Q: What are the two sequences?

A: The target is a bacterial bleomycin resistance family protein: MEENVSPILLVKDAARAVQWYERLGFIKEAEHRFEPGLPAFVTITRGPVRIFLSEHKGDARPDTLIYLSLRNLDEVAAEFAVPVEEAPWGREIELRDPDSNRIRIGSVGPKDRAASASPPS

The starting binder is a nanobody: EVQLVESGGGLVQPGGSLTLSCAASGFPVSNALMAWYRQAPGKKRELVAGIYLLIGTHYMDSVKGRFTISRDNAKNSVYLQMNSLRAEDTAVYYCAAYDYDSGDKEYWGQGTLVTVSS

Here is the predicted structure of the unmutated complex.
């Protein structure tokens, strides 16, 4: 297994959070509760990106910021009806999930080099 | 291979104390959500206590204030300190683990019997 990072985000209602992250292209891979009615611990994935959504109070803090590099920034921006912001470092958006975690999203790979890298037609 | 081995059960008088131990192998307990369950004769298995993430704990109402779950990462073990024991605490106690990082699997020990009787 290669080294990786998997954020653990604090959520009040994992089922609601899963529905929100599905709009970002994540799918639920696993859900664990010690017994019905107790806090959930949920694994969501989008390709190689893994996030844990935890209803357990503990290490995870509210209002956590993560940055995602996604291939479909413009489609996500349209889905959430937010404008893409232009900055010197690239194009990005920032979303808040239902629990106010901040999801900042930019494009995969080199930014804004399509014009200079485009071959003649 | 993953194993959970409980120990520390036995016969104790009401009001007494016992410490149950759960030794884990094949995964670090620090990477898992850990719990103790119990099952009395003729009853459903019930969650007694859980320990998850760094400091999160949960206790069933009837044991709160009497039982304490703890974790020792250096010994790769989880404990259940049981104080002020009552006859209704008589059960087989099971250690359980959910390893969310490697394989998303739930594991169970074989159980240790606790009998509270005068």

Q: Where does it sit?

A: Its three CDR loops and some framework cover a target patch including Phe34, Phe41 and Phe52, along with the charged Arg50 and Asp59. Numbering is sequential along each chain, with no antibody scheme. All structures and binding outcomes here are computed predictions, not measurements. Each mutant is compared with the reference, the best design so far.

Q: What does changing leucine 54 to glycine in CDR2 do?

A: Computed binding goes up sharply, making this the reference. Gly54 loses leucine's packing against target Asp59 but keeps the backbone hydrogen bond. Binder Tyr52 gains packing and a hydrogen bond with target Pro39, while binder Leu47 trades target Leu38 for Glu35. Removing bulk may let the loop settle better.

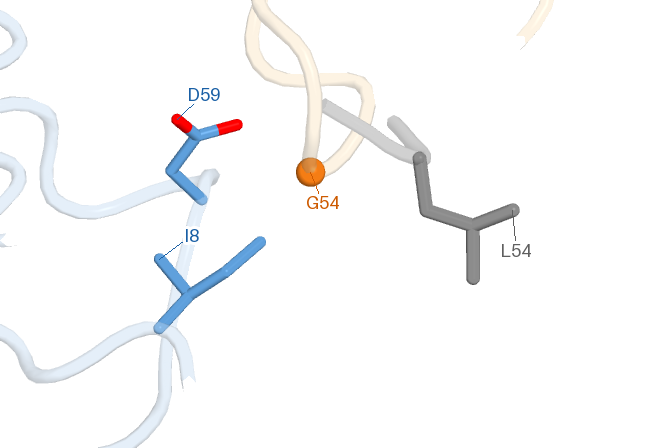
Leucine 54 to glycine, overlaid on the new pose, with the old side chain gray, the new residue orange, and target Ile8 and Asp59 blue. These views use one predicted model apiece and draw its polar contacts as dashes; the discussion ignores those that don't recur across predictions.

Q: And glycine 103 to serine, in CDR3?

A: It is predicted to strengthen binding and is kept. Glycine had no consistent contact, whereas serine hydrogen-bonds to the backbone of target Glu31, perhaps anchoring CDR3. Binder Tyr100 also gains a backbone bond to target Thr43.

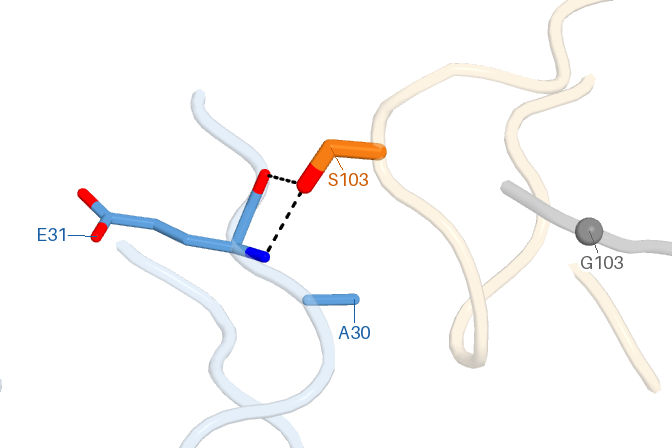
Glycine 103 to serine near target Ala30 and Glu31, overlaid on the new pose.

Q: What about glycine 50 to leucine, in CDR2?

A: This mutant scores far below the reference. Glycine only grazes target Phe34, and with leucine the binder cannot be placed reliably. There is probably no room for a large side chain.

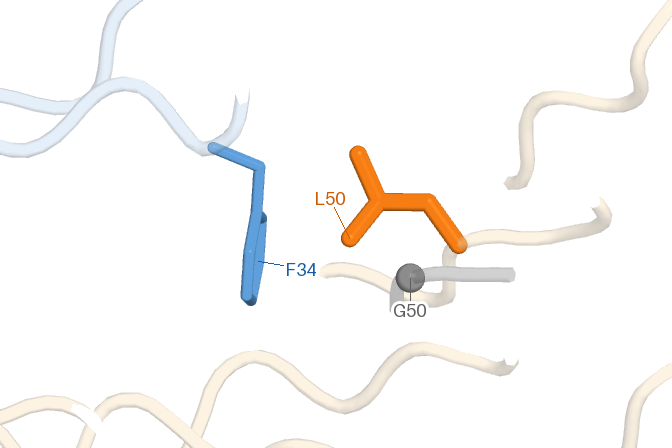
Glycine 50 to leucine beside target Phe34.

Q: Histidine 58 to arginine, in the same loop?

A: Predicted affinity is much lower. Both residues lie against target Leu38, but other binder contacts vanish: Tyr52 with target Pro39, Tyr98 with target Phe34, and Ser103 with target Glu31. The long, charged side chain may disturb the overall fit.

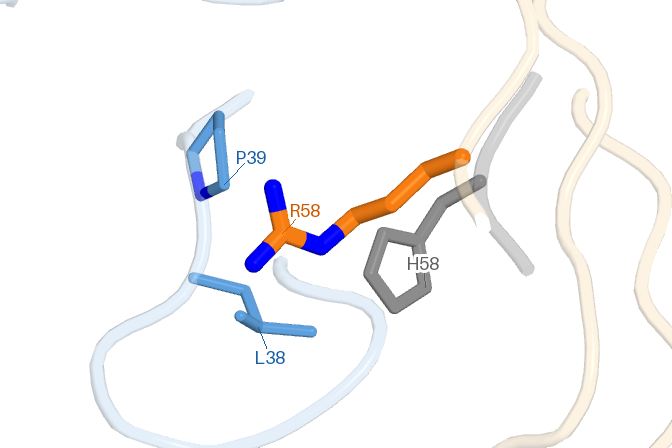
Histidine 58 to arginine beside target Leu38 and Pro39.

Q: How does tyrosine 98 to histidine fare in CDR3?

A: It scores about level with the reference, so tyrosine stays. Either ring rests against target His32 and Phe34, suggesting that the smaller one suffices.

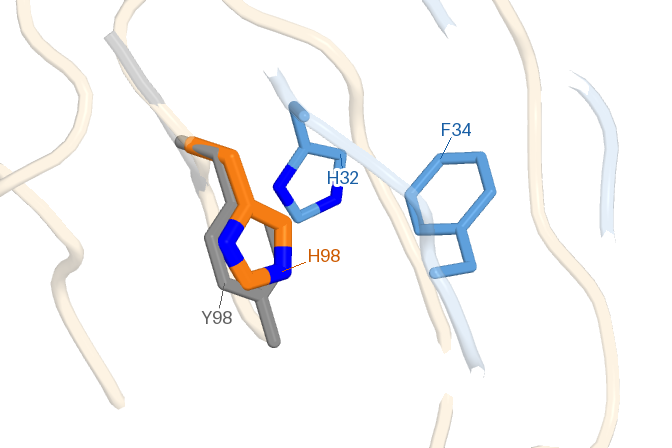
Tyrosine 98 to histidine with target His32 and Phe34.

Q: And threonine 57 to leucine, in CDR2?

A: Computed binding hardly moves, and the edit is not kept. This position bonds to target His56 through its backbone, which leucine supplies equally well.

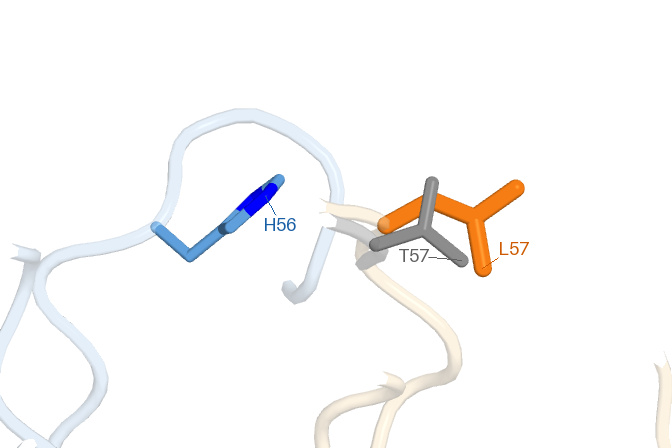
Threonine 57 to leucine near target His56.

Q: What happens with leucine 33 to asparagine, in CDR1?

A: It is predicted to weaken binding greatly. Leucine contacts target Phe34 and Phe41; asparagine keeps Phe34 and hydrogen-bonds to target His32, but loses Phe41. The binder also loses packing on target Pro39 and bonds to target Thr43 and Glu31. A new polar contact apparently cannot replace hydrophobic packing across two rings.

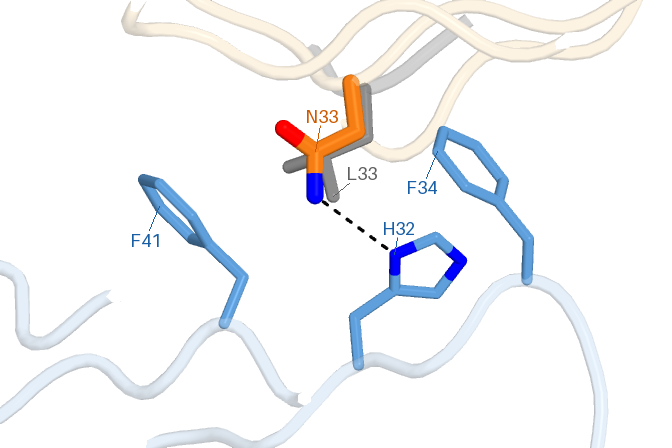
Leucine 33 to asparagine with target His32, Phe34 and Phe41.

Q: Tyrosine 100 to aspartate, in CDR3?

A: Predicted affinity is lower. Aspartate still touches target Phe52, but the backbone bond to target Thr43 goes, as does binder Ser103's bond to target Glu31. Another negative charge beside binder Asp101 may shift the loop.

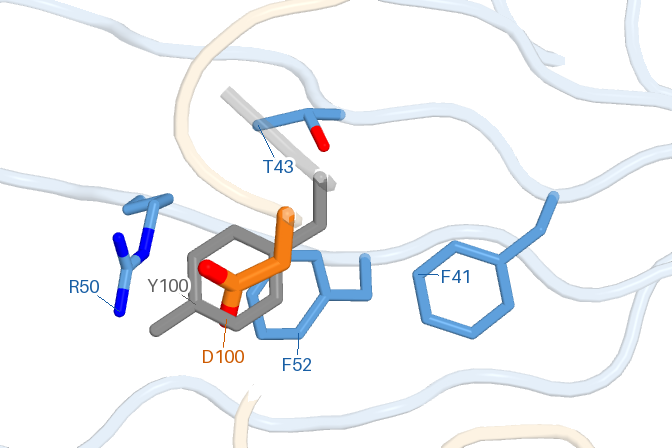
Tyrosine 100 to aspartate among target Phe41, Thr43, Arg50 and Phe52.

Q: What about leucine 33 to valine?

A: Computed binding goes down steeply, and no dependable pose emerges. Valine is hydrophobic but shorter and branched nearer the backbone, so spanning target Phe34 and Phe41 probably takes leucine's shape too.

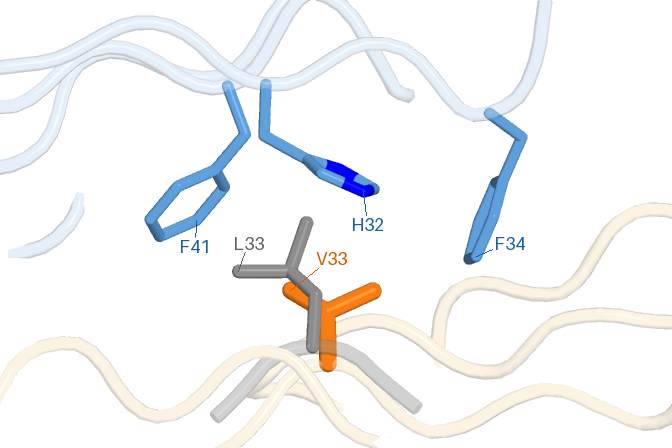
Leucine 33 to valine with target His32, Phe34 and Phe41.

Q: And alanine 35 to isoleucine, also in CDR1?

A: The mutant scores far below the reference. Isoleucine meets target Phe34 as alanine does, but the binder docks differently, suggesting that the original arrangement cannot accommodate the bulk.

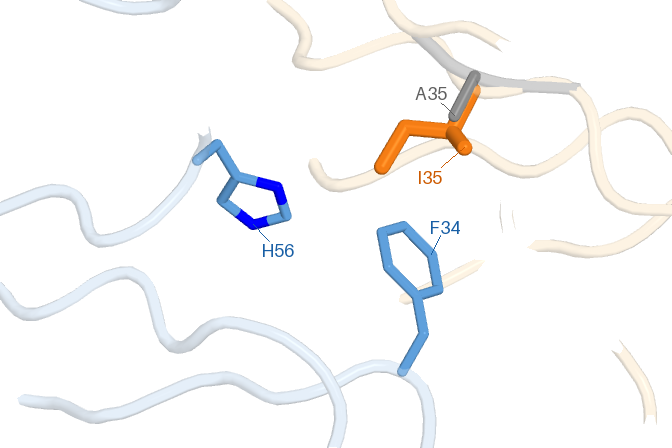
Alanine 35 to isoleucine with target Phe34 and His56, overlaid on the new pose.

Q: Leucine 33 to aspartate?

A: This is predicted to impair binding severely, leaving the binder's placement uncertain. Burying a charge where leucine meets target Phe34 and Phe41 is likely costly.

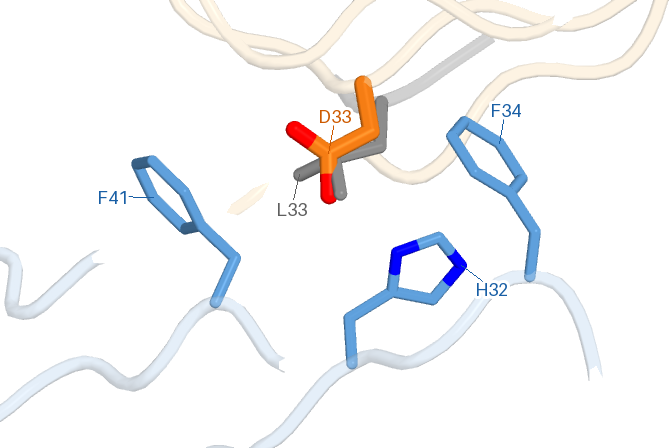
Leucine 33 to aspartate with target His32, Phe34 and Phe41.

Q: What does aspartate 101 to phenylalanine do in CDR3?

A: Predicted affinity is about the same, so aspartate stays. Its salt bridge with target Arg50 gives way to a backbone hydrogen bond. Binder Leu53 gains contact with target Asp59, and binder Tyr100 with target Phe41, while binder Tyr52 loses target Pro39 and Phe41. These changes may cancel out.

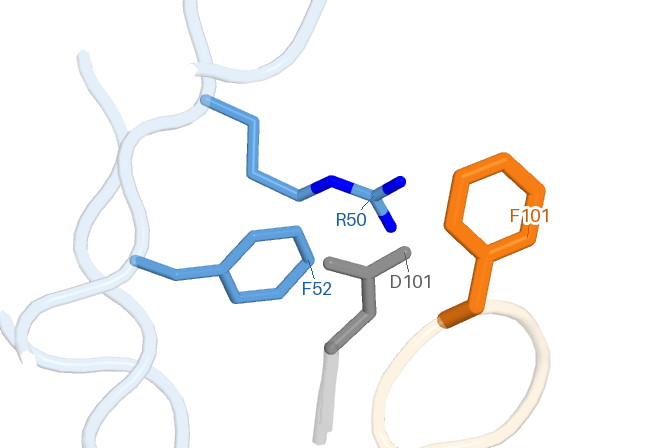
Aspartate 101 to phenylalanine near target Arg50 and Phe52, overlaid on the new pose.

Q: How about tyrosine 52 to phenylalanine, in CDR2?

A: Computed binding goes down sharply. The ring still meets target Phe34, Phe41, His56 and Asp59, but without the hydroxyl it neither touches target Pro39 nor bonds to its backbone. Binder Ile55 also loses its backbone bond to target Asp59. That hydroxyl seems to hold CDR2 in position.

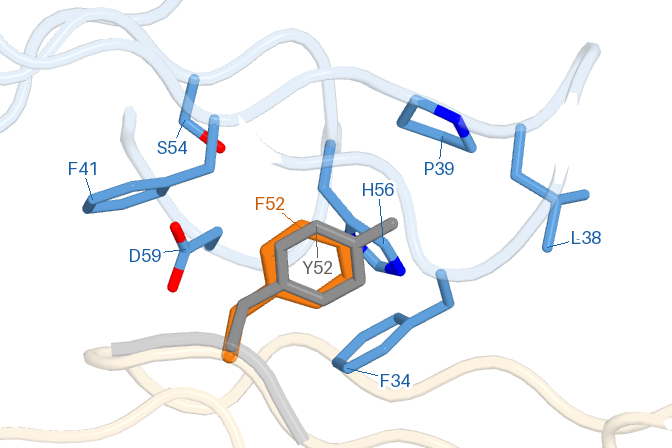
Tyrosine 52 to phenylalanine among target residues including Phe34, Pro39, Phe41, His56 and Asp59.

Q: And tyrosine 100 to asparagine?

A: It scores roughly even with the reference and is not adopted. Asparagine preserves both the backbone bond to target Thr43 and the packing against target Phe52. The ring therefore looks dispensable, and aspartate's problem is more plausibly charge than size.

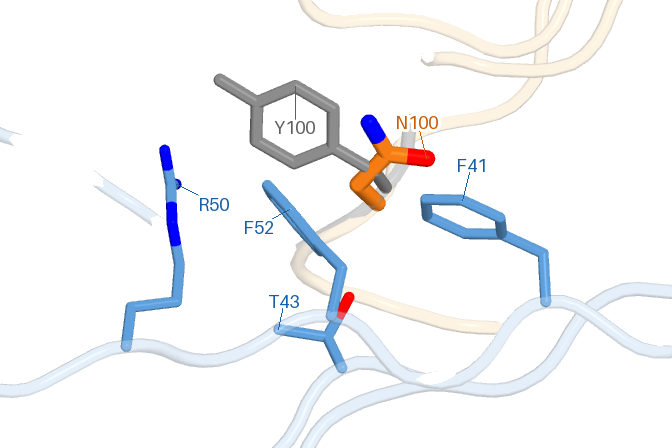
Tyrosine 100 to asparagine among target Phe41, Thr43, Arg50 and Phe52.

Q: Glycine 54 to arginine?

A: Predicted affinity is far lower, with no trustworthy pose. Arginine might seem a natural partner for target Asp59, but glycine already engages it through the backbone. With leucine also scoring below glycine, this position appears to need minimal bulk or glycine's flexibility.

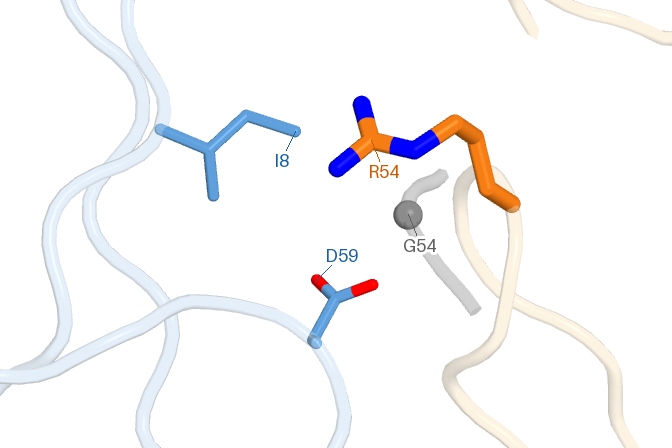
Glycine 54 to arginine near target Ile8 and Asp59, overlaid on the reference pose.

Q: What about glycine 56 to serine, further along CDR2?

A: It is predicted to weaken binding. Serine touches target His56 but gives up the backbone bond to target Asp59, as does binder Gly54. Binder Tyr52 loses its bond to target Pro39 and its contact with target Phe41. Even a small side chain may reshape this turn.

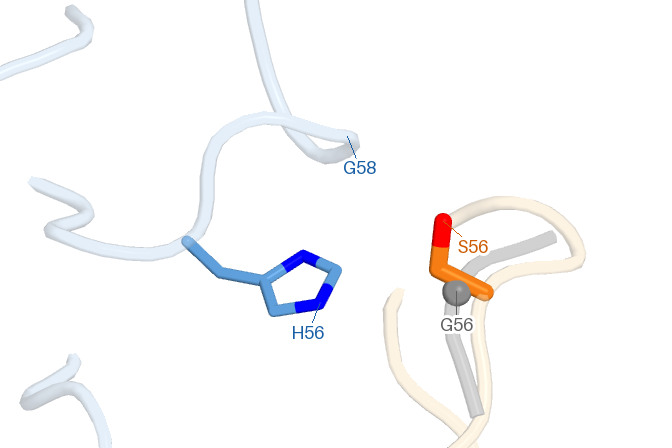
Glycine 56 to serine near target His56 and Gly58, overlaid on the new pose.

Q: Isoleucine 51 to phenylalanine, in the same loop?

A: This mutant scores below the reference. Both residues make only marginal contact with target Phe34, so the effect is probably indirect. Binder Tyr52 loses target Phe41, binder Tyr98 loses target Phe34, and binder Tyr100 loses its bond to target Thr43.

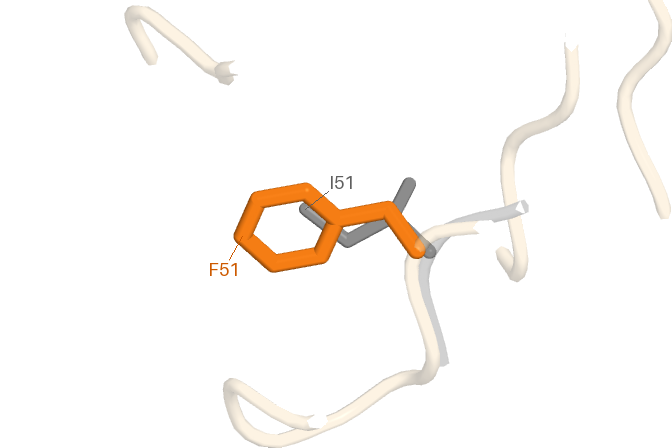
Isoleucine 51 to phenylalanine, with no target residue near enough to draw.

Q: And isoleucine 55 to glycine, also in CDR2?

A: It is predicted to improve binding and becomes the reference. The backbone bond to target Asp59 is present before and after, so the contacts do not explain the gain. Glycine may simply make the turn easier to form.

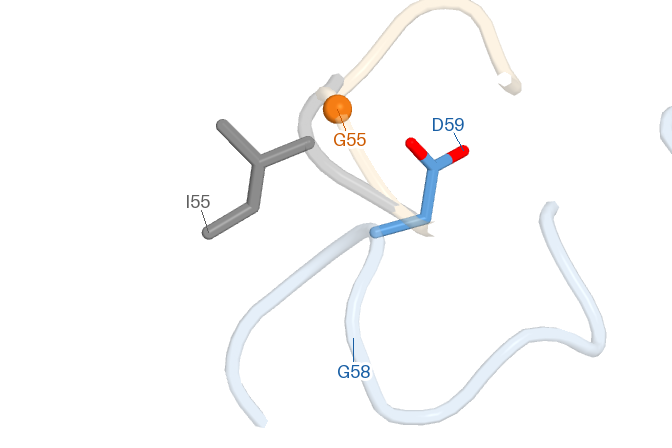
Isoleucine 55 to glycine near target Gly58 and Asp59.

Q: What does the nearby edit of leucine 53 to aspartate do?

A: Computed binding goes down a long way, and the binder finds no convincing placement. Leucine nestles against target Ile8, Phe41 and Phe52. A carboxylate probably suits that hydrophobic patch poorly, and target Asp59 may repel it.

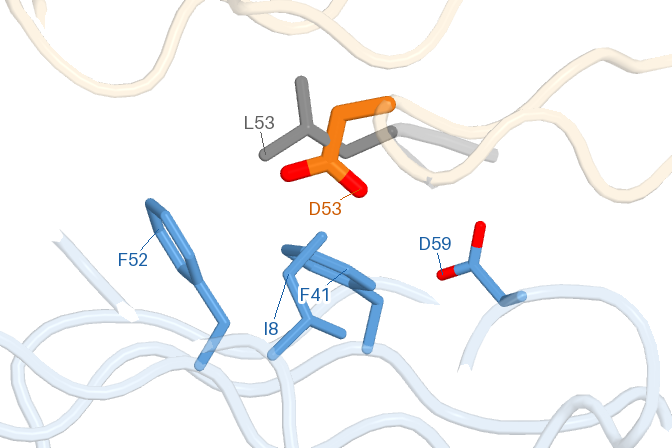
Leucine 53 to aspartate among target Ile8, Phe41, Phe52 and Asp59, overlaid on the reference pose.

Q: Which design is best overall?

A: The one combining leucine 54 to glycine, glycine 103 to serine and isoleucine 55 to glycine. Its interface is confidently modeled, and its predicted affinity is far higher than the start's: EVQLVESGGGLVQPGGSLTLSCAASGFPVSNALMAWYRQAPGKKRELVAGIYLGGGTHYMDSVKGRFTISRDNAKNSVYLQMNSLRAEDTAVYYCAAYDYDSSDKEYWGQGTLVTVSS

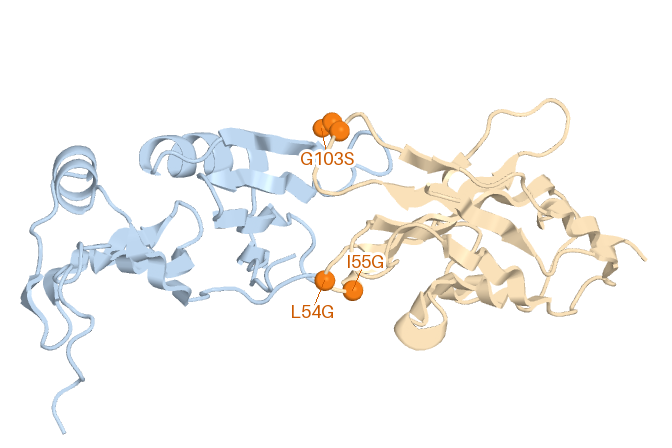
The final complex, with the target pale blue, the binder pale orange and side chains that differ from the start as orange spheres.

Q: So what does this target want from a binder?

A: The predictions favor well-fitted hydrophobic side chains over its aromatic patch: binder Leu33 across target Phe34 and Phe41, and binder Leu53 against target Ile8, Phe41 and Phe52. Binder Tyr52 supplies both a ring and a hydroxyl that reaches target Pro39.

Around that core, they favor binder glycines at 54 to 56, offering backbone bonds to target Asp59, and binder Ser103 bonding to target Glu31. Binder positions 57, 98, 100 and 101 each tolerate a substitution without predicted gain.

They disfavor added bulk at binder positions 35, 50, 51, 54 and 56, shorter or polar residues at 33, phenylalanine at 52, aspartate at 53 or 100, and arginine at 58.